# Fitting an antibody to the helical face of an LprI-like protein

This site asks a binder to cover exposed hydrophobic side chains while accommodating the acids, arginines and glutamines that lie among them. Covering the former is favorable, but stripping water from the latter costs energy unless they find new partners. The surface is almost entirely helical and belongs to a lysozyme inhibitor LprI-like N-terminal domain-containing protein from Sulfitobacter.

Target sequence: MLKYVFFWLLLIPAMATAEKVGPASELLPECTAPQTDPNAVHRCLFAMGDQVERDMVRAYLDAQAALAAFDQAFSRKADASASALLQSSQIAFEEYRKYHCAFPERLMLGGTAAINVTLGCRIDLTRSRIEQLQDYATAR

Starting antibody Fv: VH: QVQLQQPGAELVQPGTSVRLSCKASGYSDEDYTMHWVKQRPGQGLEWIGEIKPYIGNVNYNEKFKTKATLTVDKSSSTAYMQLSSLTSEDSAVYYCTRSDIIWARFDYWGQGTLVTVSA VL: DIQMTQSPASLSASVGETVTITCRASGNIDFPLAWYQQKQGKSPQLLVYNTDSLADGVPSRFSGSESGTQYSLKINSLQPEDFGSYYCQHMGSPPLTFGSGTKLELK

Folding the sequences together gives this model.
């Protein structure tokens, strides 16, 4: 009977393997798969990040226009408006993205590899945000 | 051609306020962040703050948080900085400059507005 | 807040010499560093962004580099148009502080 309890305790160490990596642990394969040159990877990630940021700004403006029309059609007060809530959520998203994607640099002790992981994190989160913003713009 | 147009000079009295303008042309100003920079005569550059036109969000250097107020008028593509409670310490050249979000670079600068605070 | 310690404050050099200007960040910066040139009476102009990328139209005699928290701007074979003031700036989390500047003067 005590041997079964001791056997359960020996199984716990397998949970100590820490492959737990933050959301920014994956590099974007569109930039890393075709290249081994770190400078080429950096340029690819920066260019992709620039384009994704522009796409987010457009998606936000489209969502704002749709929600403003919705708020006007239902005569909502400014503090209860969907467009005001979207603005607050976008500001919060940018703050969340900034701090969340800074973790890889702190955990990896900096360097070129850490910058690339930070950029990948920003791109990944921003693409997900674009989908959310597009849903708001096309909501019935 | 990207241009940031600023008035050349402002002569103001102590204790008053002044509003400096920066008119953007030659690009889609909603996609870029506008920054303001102070330079006292013979001294270095100080970052005052930034405003994102697409959303209106502002970040200030704590040193300037009660001195400066940043706004934009999207219909005229003009950024503004109001300086309040002027003292001789506020006499400087004030630049507007833009940045893209990803490349993190101030690639275009206004010519600067010389603010002179005199009794 | 990240402080940028720039050195030297002033530097005298001759045309054709190679000079190096440094900035030290007080901690790790989240995003890359930029370098600016300011000629007397003029607005600053971007030289280097992303630590080592040259802005459009900047001659290849300029180069940027990093080692840990130290960042360098190197100017090979100085030309007459290179004299003026130089500033670094970190582009991480606000405040986006500048270095104190380096005045590069003709000897």
């Amino acid at each position: 009977m005590l041997k079964y309890v001791f056997f359960w305790l020996l199984l716990i160490p397998a949970m100590a393997t820490a492959e737990k990596v933050g959301p920014a642990s994956e590099l974007l394969p569109e930039c890393t798969a075709p290249q081994t040159d770190p400078n080429a990877v950096h340029r690819c990630l920066f260019a992709m990040g620039d384009q994704v940021e522009r796409d987010m700004v457009r998606a936000y403006l489209d969502a704002q226009a749709a929600l403003a029309a919705f708020d006007q059609a239902f005569s909502r007060k400014a503090d209860a408006s969907a467009s005001a809530l979207l603005q607050s959520s976008q500001i919060a998203f940018e703050e969340y993205r900034k701090y969340h994607c800074a973790f890889p640099e702190r955990l990896m002790l900096g360097g070129t590899a850490a910058i690339n992981v930070t950029l990948g994190c920003r791109i990944d989160l921003t693409r997900s945000r674009i989908e959310q913003l597009q849903d708001y713009a096309t909501a019935r | 051609q990207v241009q940031l147009q600023q008035p050349g000079a402002e002569l103001v009295q102590p204790g008053t306020s002044v509003r400096l303008s920066c008119k953007a042309s030659g690009y889609s100003d909603e996609d870029y962040t506008m920054h303001w920079v102070k330079q006292r005569p013979g001294q270095g550059l100080e970052w005052i703050g930034e405003i994102k036109p697409y959303i209106g969000n502002v970040n200030y250097n704590e040193k300037f948080k009660t001195k400066a107020t940043l706004t934009v008028d999207k219909s005229s593509s003009t950024a503004y900085m109001q300086l309040s409670s002027l003292t001789s310490e506020d006499s400087a050249v004030y630049y507007c400059t833009r940045s893209d979000i990803i490349w993190a670079r101030f690639d275009y600068w206004g010519q600067g507005t010389l603010v002179t605070v005199s009794a | 807040d990240i402080q940028m310690t720039q050195s030297p404050a002033s530097l005298s050099a001759s045309v054709g010499e190679t000079v190096t200007i440094t900035c030290r960040a007080s901690g790790n910066i989240d995003f890359p560093l930029a370098w600016y040139q300011q000629k007397q009476g003029k607005s600053p102009q971007l030289l280097v962004y992303n630590t080592d990328s040259l802005a459009d139209g900047v001659p290849s005699r300029f180069s940027g580099s990093e080692s840990g928290t130290q960042y360098s701007l190197k100017i090979n074979s100085l030309q007459p148009e290179d004299f003026g003031s130089y500033y670094c700036q970190h582009m991480g989390s606000p405040p986006l502080t500048f270095g104190s500047g380096t005045k590069l003067e003709l000897k």

Numbering runs sequentially along each chain and follows no antibody scheme. Every structure and outcome here is a computational prediction, and none comes from an assay.

At the start, heavy-chain CDR-H2 lies against target Val57, Tyr60, Gln87, Gln90, Ile91 and Glu94. CDR-H3 covers the stretch from target Phe46 to Glu53, and light-chain Asp30 forms a salt bridge with target Arg106.

## Step 1: Heavy-chain 54 and 57, light-chain 31

Heavy-chain tyrosine 54 goes to phenylalanine and asparagine 57 to tyrosine, with light-chain phenylalanine 31 to lysine. Computed against the starting design, the combination is strongly negative for binding.

Heavy-chain Tyr54 ordinarily rests on target Val57 and Tyr60 and hydrogen bonds to Gln90 and Glu94. Heavy-chain Asn57 touches target Ile91, while light-chain Phe31 has no consistent partner. The variant cannot be placed reliably on the target. The missing tyrosine hydroxyl is a plausible cause, but the substitutions cannot be separated.

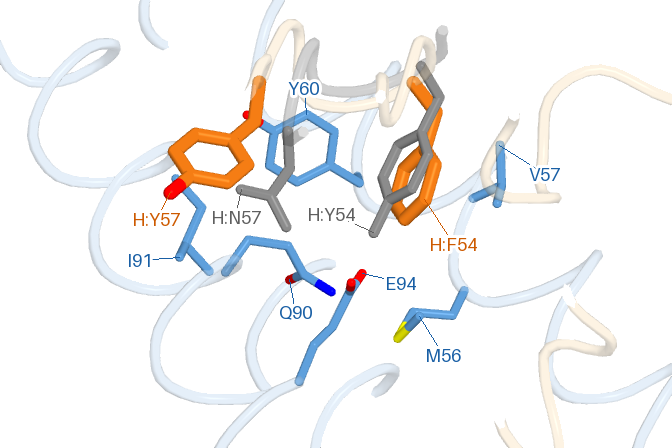
Heavy-chain tyrosine 54 to phenylalanine and asparagine 57 to tyrosine, with old side chains gray, new ones orange, and target residues including Tyr60, Gln90, Ile91 and Glu94 blue. Here and below, any dashes link polar atoms that lie close in one sampled model; the text follows the consensus of the predictions, so the two can differ.

## Step 2: Heavy-chain 55

Heavy-chain isoleucine 55 to methionine is predicted to bind worse than the starting design, which remains the current lead.

In CDR-H2, the isoleucine nestles among target Tyr60, Gln87, Gln90 and Ile91. Methionine keeps the backbone hydrogen bond to Gln87 but no longer packs against that residue. A flexible, unbranched chain probably fits less snugly, and a new contact between heavy-chain Ile102 and target Arg122 does not compensate.

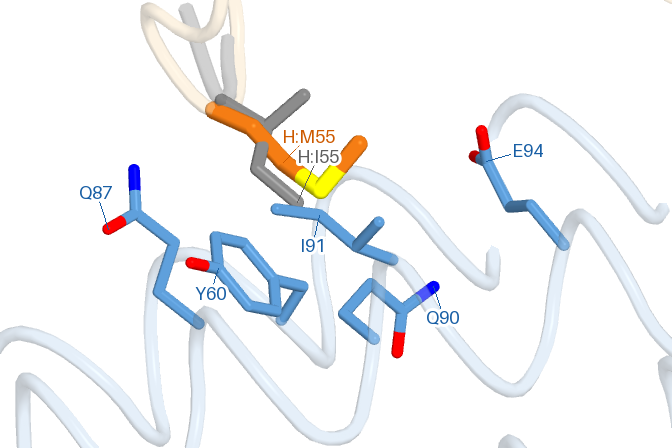
Heavy-chain isoleucine 55 to methionine, beside target Tyr60, Gln87, Gln90 and Ile91.

## Step 3: Light-chain 30

If light-chain aspartate 30 to asparagine is tested, it is expected to come out about level with the current lead. It is not kept.

This CDR-L1 residue gives up its salt bridge to target Arg106, instead touching Gly110 and hydrogen bonding to the Gly111 backbone. The trade appears even, suggesting that the salt bridge is replaceable.

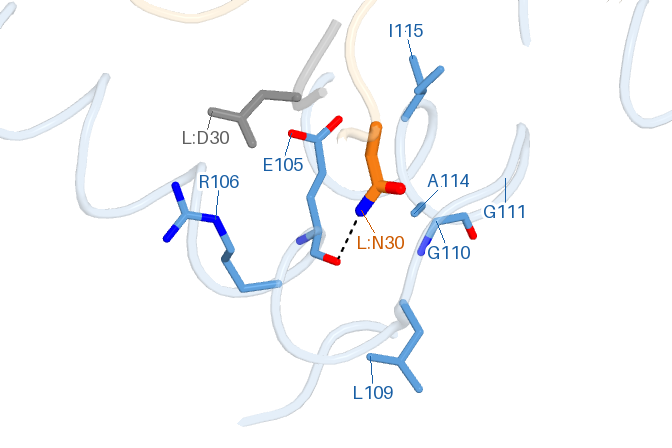
Light-chain aspartate 30 to asparagine near target Arg106, Gly110 and Gly111, with the old binder superposed on the new pose.

## Step 4: Heavy-chain 31 and 55, light-chain 29

Heavy-chain aspartate 31 to glycine and isoleucine 55 to tyrosine, together with light-chain isoleucine 29 to alanine, sharply decrease predicted affinity relative to the current lead.

No dependable complex emerges. Of the original residues, only heavy-chain Ile55 is well engaged: heavy-chain Asp31 grazes target Val57, and light-chain Ile29 makes no lasting contact. Tyrosine may be too bulky here, although the glycine or alanine could also unsettle their loops.

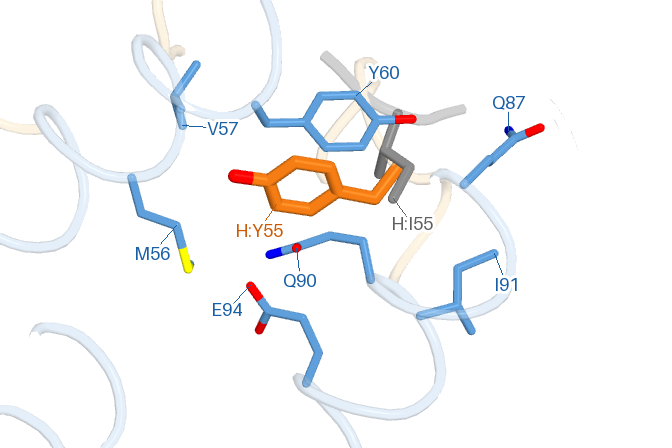
Heavy-chain isoleucine 55 to tyrosine, with target Tyr60, Gln87, Gln90 and Ile91.

## Step 5: Heavy-chain 54 and 103, light-chain 30

Heavy-chain tyrosine 54 goes to tryptophan and tryptophan 103 to glutamine, with light-chain aspartate 30 to serine. Against the current lead, the computed effect on binding is strongly negative.

Heavy-chain Trp54 still covers target Val57 and Tyr60 but lacks the hydrogen bonds to Gln90 and Glu94. Heavy-chain residue 103 lets go of target Phe46. The pose shifts, and light-chain Ser30 settles against target Gly110, Gly111 and Ile115. The losses in both heavy-chain loops probably outweigh the new packing, though no single substitution can be blamed.

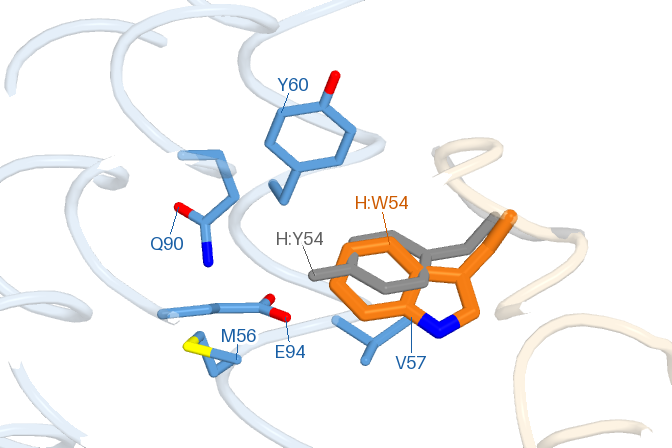
Heavy-chain tyrosine 54 to tryptophan, with target Val57, Tyr60, Gln90 and Glu94.

## Step 6: Heavy-chain 55

With heavy-chain isoleucine 55 to asparagine, modelled binding is worse than in the current lead.

Asparagine retains target Tyr60 and the backbone bond to Gln87, and adds a hydrogen bond to Glu94, but loses the packing against Gln87, Gln90 and Ile91. The binder also moves, bringing heavy-chain Lys52 near the like-charged target Arg97. As with methionine, isoleucine's shape seems hard to replace.

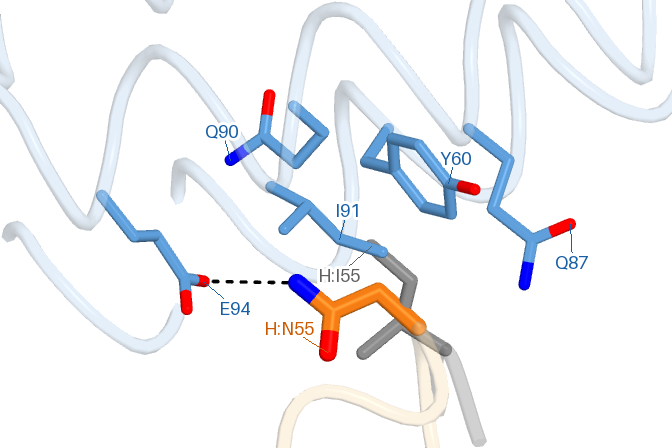
Heavy-chain isoleucine 55 to asparagine, with target Tyr60, Gln87, Ile91 and Glu94.

## Step 7: Heavy-chain 101

Heavy-chain isoleucine 101 to threonine is expected to come out ahead of the current lead, and it is carried forward.

In CDR-H3, isoleucine merely leans on target Glu53. Threonine keeps the branched shape but hydrogen bonds to target Glu53 and Arg122, with a backbone bond to Arg122 as well. A hydroxyl presumably suits these charged neighbors better than hydrocarbon does. The gain comes despite some lost packing, including that of heavy-chain Trp103 on target Phe46.

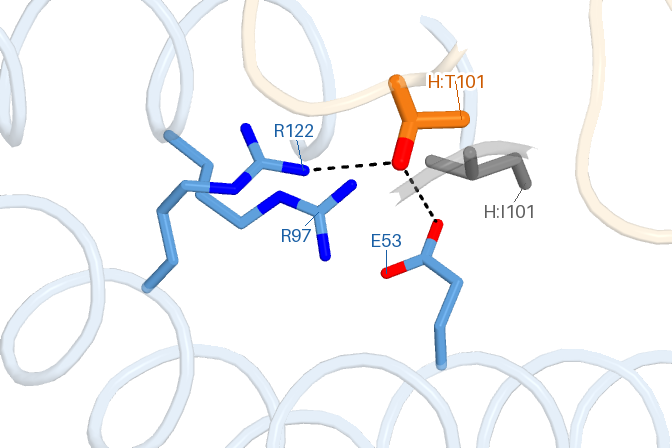
Heavy-chain isoleucine 101 to threonine, with target Glu53, Arg97 and Arg122.

## Step 8: Heavy-chain 54

Within the current lead, heavy-chain tyrosine 54 to glutamate greatly decreases predicted affinity.

The variant finds no convincing position on the target, and here the tyrosine is the only residue changed. Glutamate removes the ring that covers target Val57 and Tyr60 and would put a negative charge beside Glu94. Both effects probably contribute.

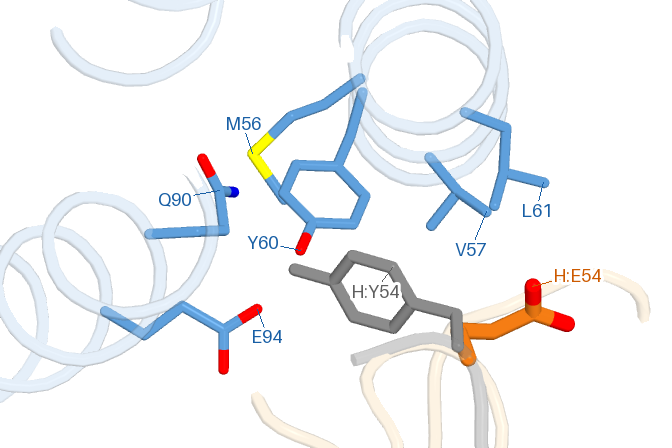
Heavy-chain tyrosine 54 to glutamate near target Val57, Tyr60, Gln90 and Glu94, with the variant superposed on the earlier pose.

## Step 9: Light-chain 31

Computed against the current lead, light-chain phenylalanine 31 to isoleucine is negative for binding.

In this lead, the phenylalanine lies against target Lys98 and Tyr99, whereas isoleucine finds no stable partner. The pose shifts, light-chain Asp30 loses target Tyr99, and heavy-chain Thr101 loses a hydrogen bond to target Arg122. Some CDR-H3 packing returns, but the ring appears to help hold this particular orientation.

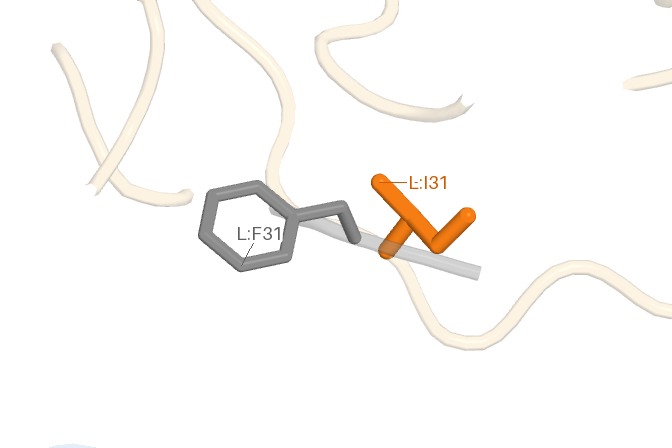
Light-chain phenylalanine 31 to isoleucine, with the old binder superposed on the new pose and no target residue near enough to draw.

## Step 10: Heavy-chain 30, 102 and 103

Heavy-chain glutamate 30 goes to threonine, isoleucine 102 to leucine and tryptophan 103 to glutamine. Predicted binding is better, and this variant becomes the current lead.

In a shifted pose, heavy-chain Thr30 in CDR-H1 meets target Leu61, where glutamate only brushed Val57. Heavy-chain Leu102 keeps target Phe46 and Arg122, trades Leu119 for Gly49, and makes a backbone hydrogen bond to Asp50. Heavy-chain residue 103 leaves target Ile115 and Thr118 for Phe46, Ala47 and Asp50, bonding to Asp50 through both side chain and backbone.

This network around the target's acid may outweigh the contacts that CDR-H2 sheds, but the credit belongs to the group. The same glutamine finds no partner in step 5, so its role apparently depends on context.

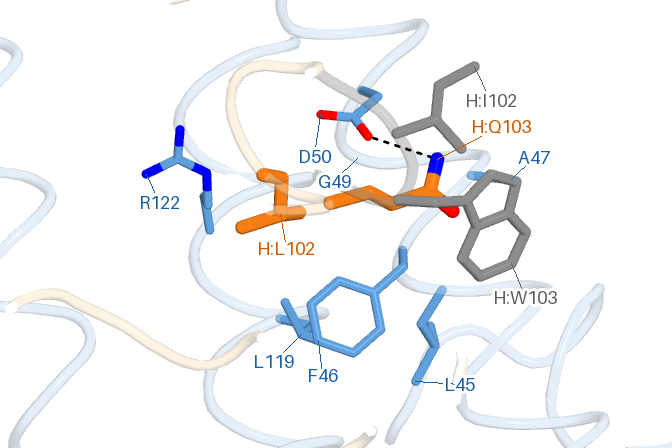
Heavy-chain isoleucine 102 to leucine and tryptophan 103 to glutamine near target Phe46, Asp50 and Arg122, with the old binder superposed on the new pose.

## Step 11: Heavy-chain 54 and 59, light-chain 30

Heavy-chain tyrosine 54 goes to asparagine and asparagine 59 to valine, with light-chain aspartate 30 to serine. If tested, this variant is expected to fall far behind the current lead.

Its placement on the target is unresolved. In the lead, heavy-chain Asn59 has no regular contact and light-chain Asp30 only skims target His42 and Ile115. Suspicion therefore falls on heavy-chain Asn54, probably too short to reproduce tyrosine's packing and hydrogen bonds.

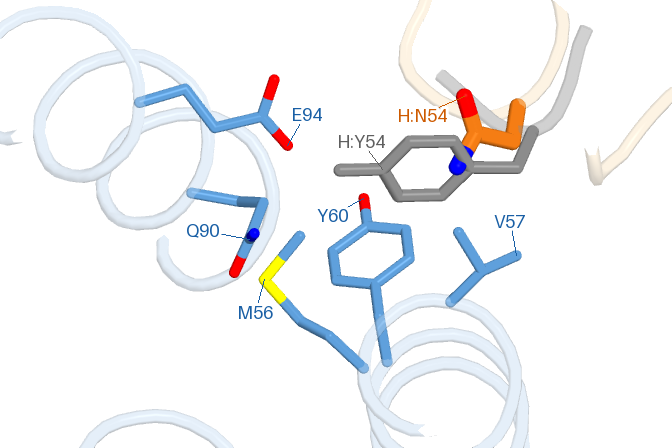
Heavy-chain tyrosine 54 to asparagine, with target Val57, Tyr60, Gln90 and Glu94.

## Step 12: Heavy-chain 31

Heavy-chain aspartate 31 to glutamate leaves predicted affinity essentially unaltered, and the current lead stands.

The longer CDR-H1 acid stays against target Arg54 and reaches Arg58 to form a salt bridge, while heavy-chain Tyr32 also meets target Arg54. These added contacts do not explain the flat result. Perhaps desolvating and ordering the glutamate cancels their benefit.

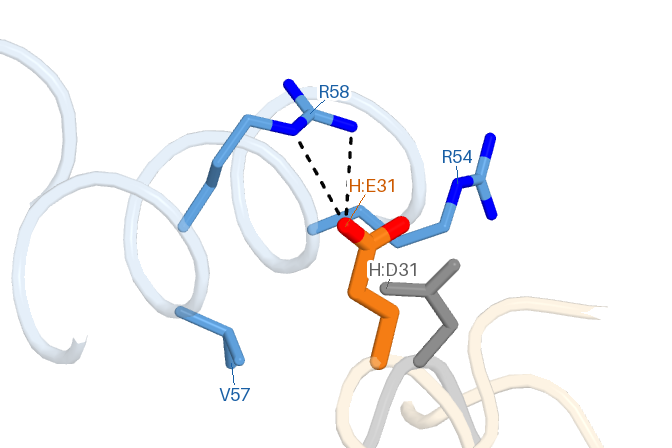
Heavy-chain aspartate 31 to glutamate, with target Arg54, Val57 and Arg58.

## Step 13: Heavy-chain 55, light-chain 52 and 53

Heavy-chain isoleucine 55 goes to leucine, with light-chain aspartate 52 to methionine and serine 53 to lysine. Relative to the current lead, the computed outcome is negative for binding.

Leucine exchanges contact with target Gln87 for Glu94. In CDR-L2, methionine forfeits the aspartate's salt bridge to target Arg43, and lysine loses the serine's faint contact with that arginine. Making this loop more positive beside an arginine is plausibly costly, though the leucine may share responsibility.

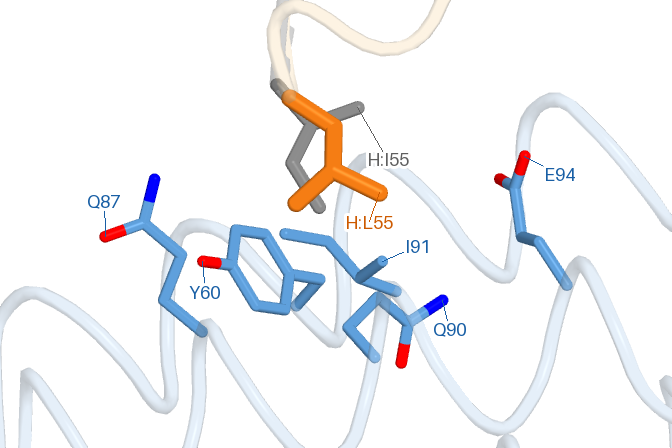
Heavy-chain isoleucine 55 to leucine, with target Tyr60, Gln87, Ile91 and Glu94.

## Step 14: Light-chain 30, 31 and 32

Light-chain aspartate 30 goes to glycine, phenylalanine 31 to isoleucine and proline 32 to glycine. Modelled binding is better than in the current lead, and all three substitutions are kept.

Light-chain Phe31 is by now disengaged, but its replacement packs against target Asn39, His42, Arg43 and Phe46, with a backbone hydrogen bond to His42. Both glycines touch the target only lightly, and proline's packing on target Phe46 fades. Nearby, light-chain Asn28 and Asn50 pick up target Gly111 and Arg43, respectively.

The same isoleucine is unfavorable alone in step 9. Flanking glycines may let the loop bring it to the helix, although the pose adopted in step 10 could matter too.

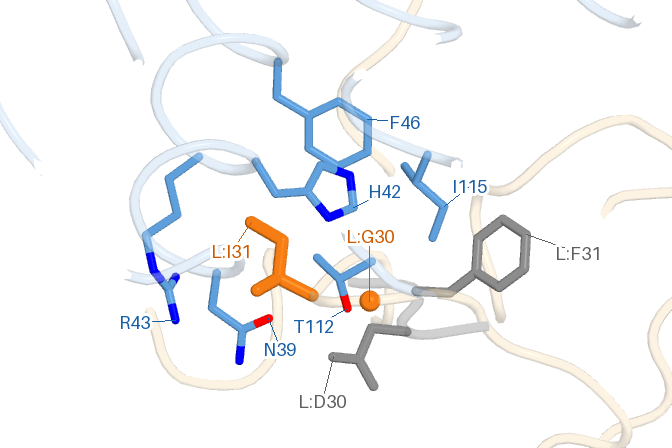
Light-chain phenylalanine 31 to isoleucine and aspartate 30 to glycine near target Asn39, His42, Arg43 and Phe46, with the old binder superposed on the new pose.

## What this target wants

The best design combines the substitutions of steps 7, 10 and 14. It is predicted to bind far better than the start, with a confidently modelled interface.

Final sequence: VH: QVQLQQPGAELVQPGTSVRLSCKASGYSDTDYTMHWVKQRPGQGLEWIGEIKPYIGNVNYNEKFKTKATLTVDKSSSTAYMQLSSLTSEDSAVYYCTRSDTLQARFDYWGQGTLVTVSA VL: DIQMTQSPASLSASVGETVTITCRASGNIGIGLAWYQQKQGKSPQLLVYNTDSLADGVPSRFSGSESGTQYSLKINSLQPEDFGSYYCQHMGSPPLTFGSGTKLELK

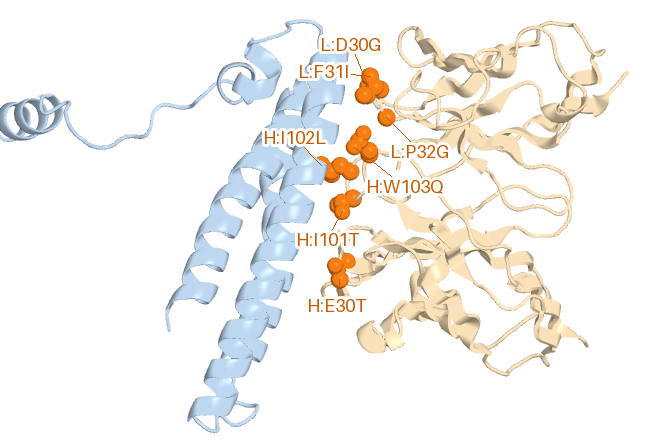
The whole final complex, with the target pale blue, the binder pale orange and side chains that differ from the start as orange spheres.

In CDR-H2, the predictions favor heavy-chain Tyr54, whose ring covers target Val57 and Tyr60 while it hydrogen bonds to Gln90 and Glu94. Beside it they favor the branched, hydrophobic heavy-chain Ile55. Every variant replacing either residue fares worse, and an acid in place of the tyrosine is particularly to be avoided.

In CDR-H3, they favor a small polar residue at heavy-chain 101, near target Glu53. As part of a combined change, they also favor heavy-chain Leu102 and Gln103, which cover target Phe46 and hydrogen bond to Asp50, along with heavy-chain Thr30 against target Leu61.

On the light chain, also judging from combined changes, they favor a glycine-flanked Ile31 against target His42 and Phe46, and an acid at light-chain 52 facing target Arg43. Peripheral salt bridges to target Arg58 or Arg106 offer little predicted advantage, so packing and hydrogen bonds along the helices deserve priority.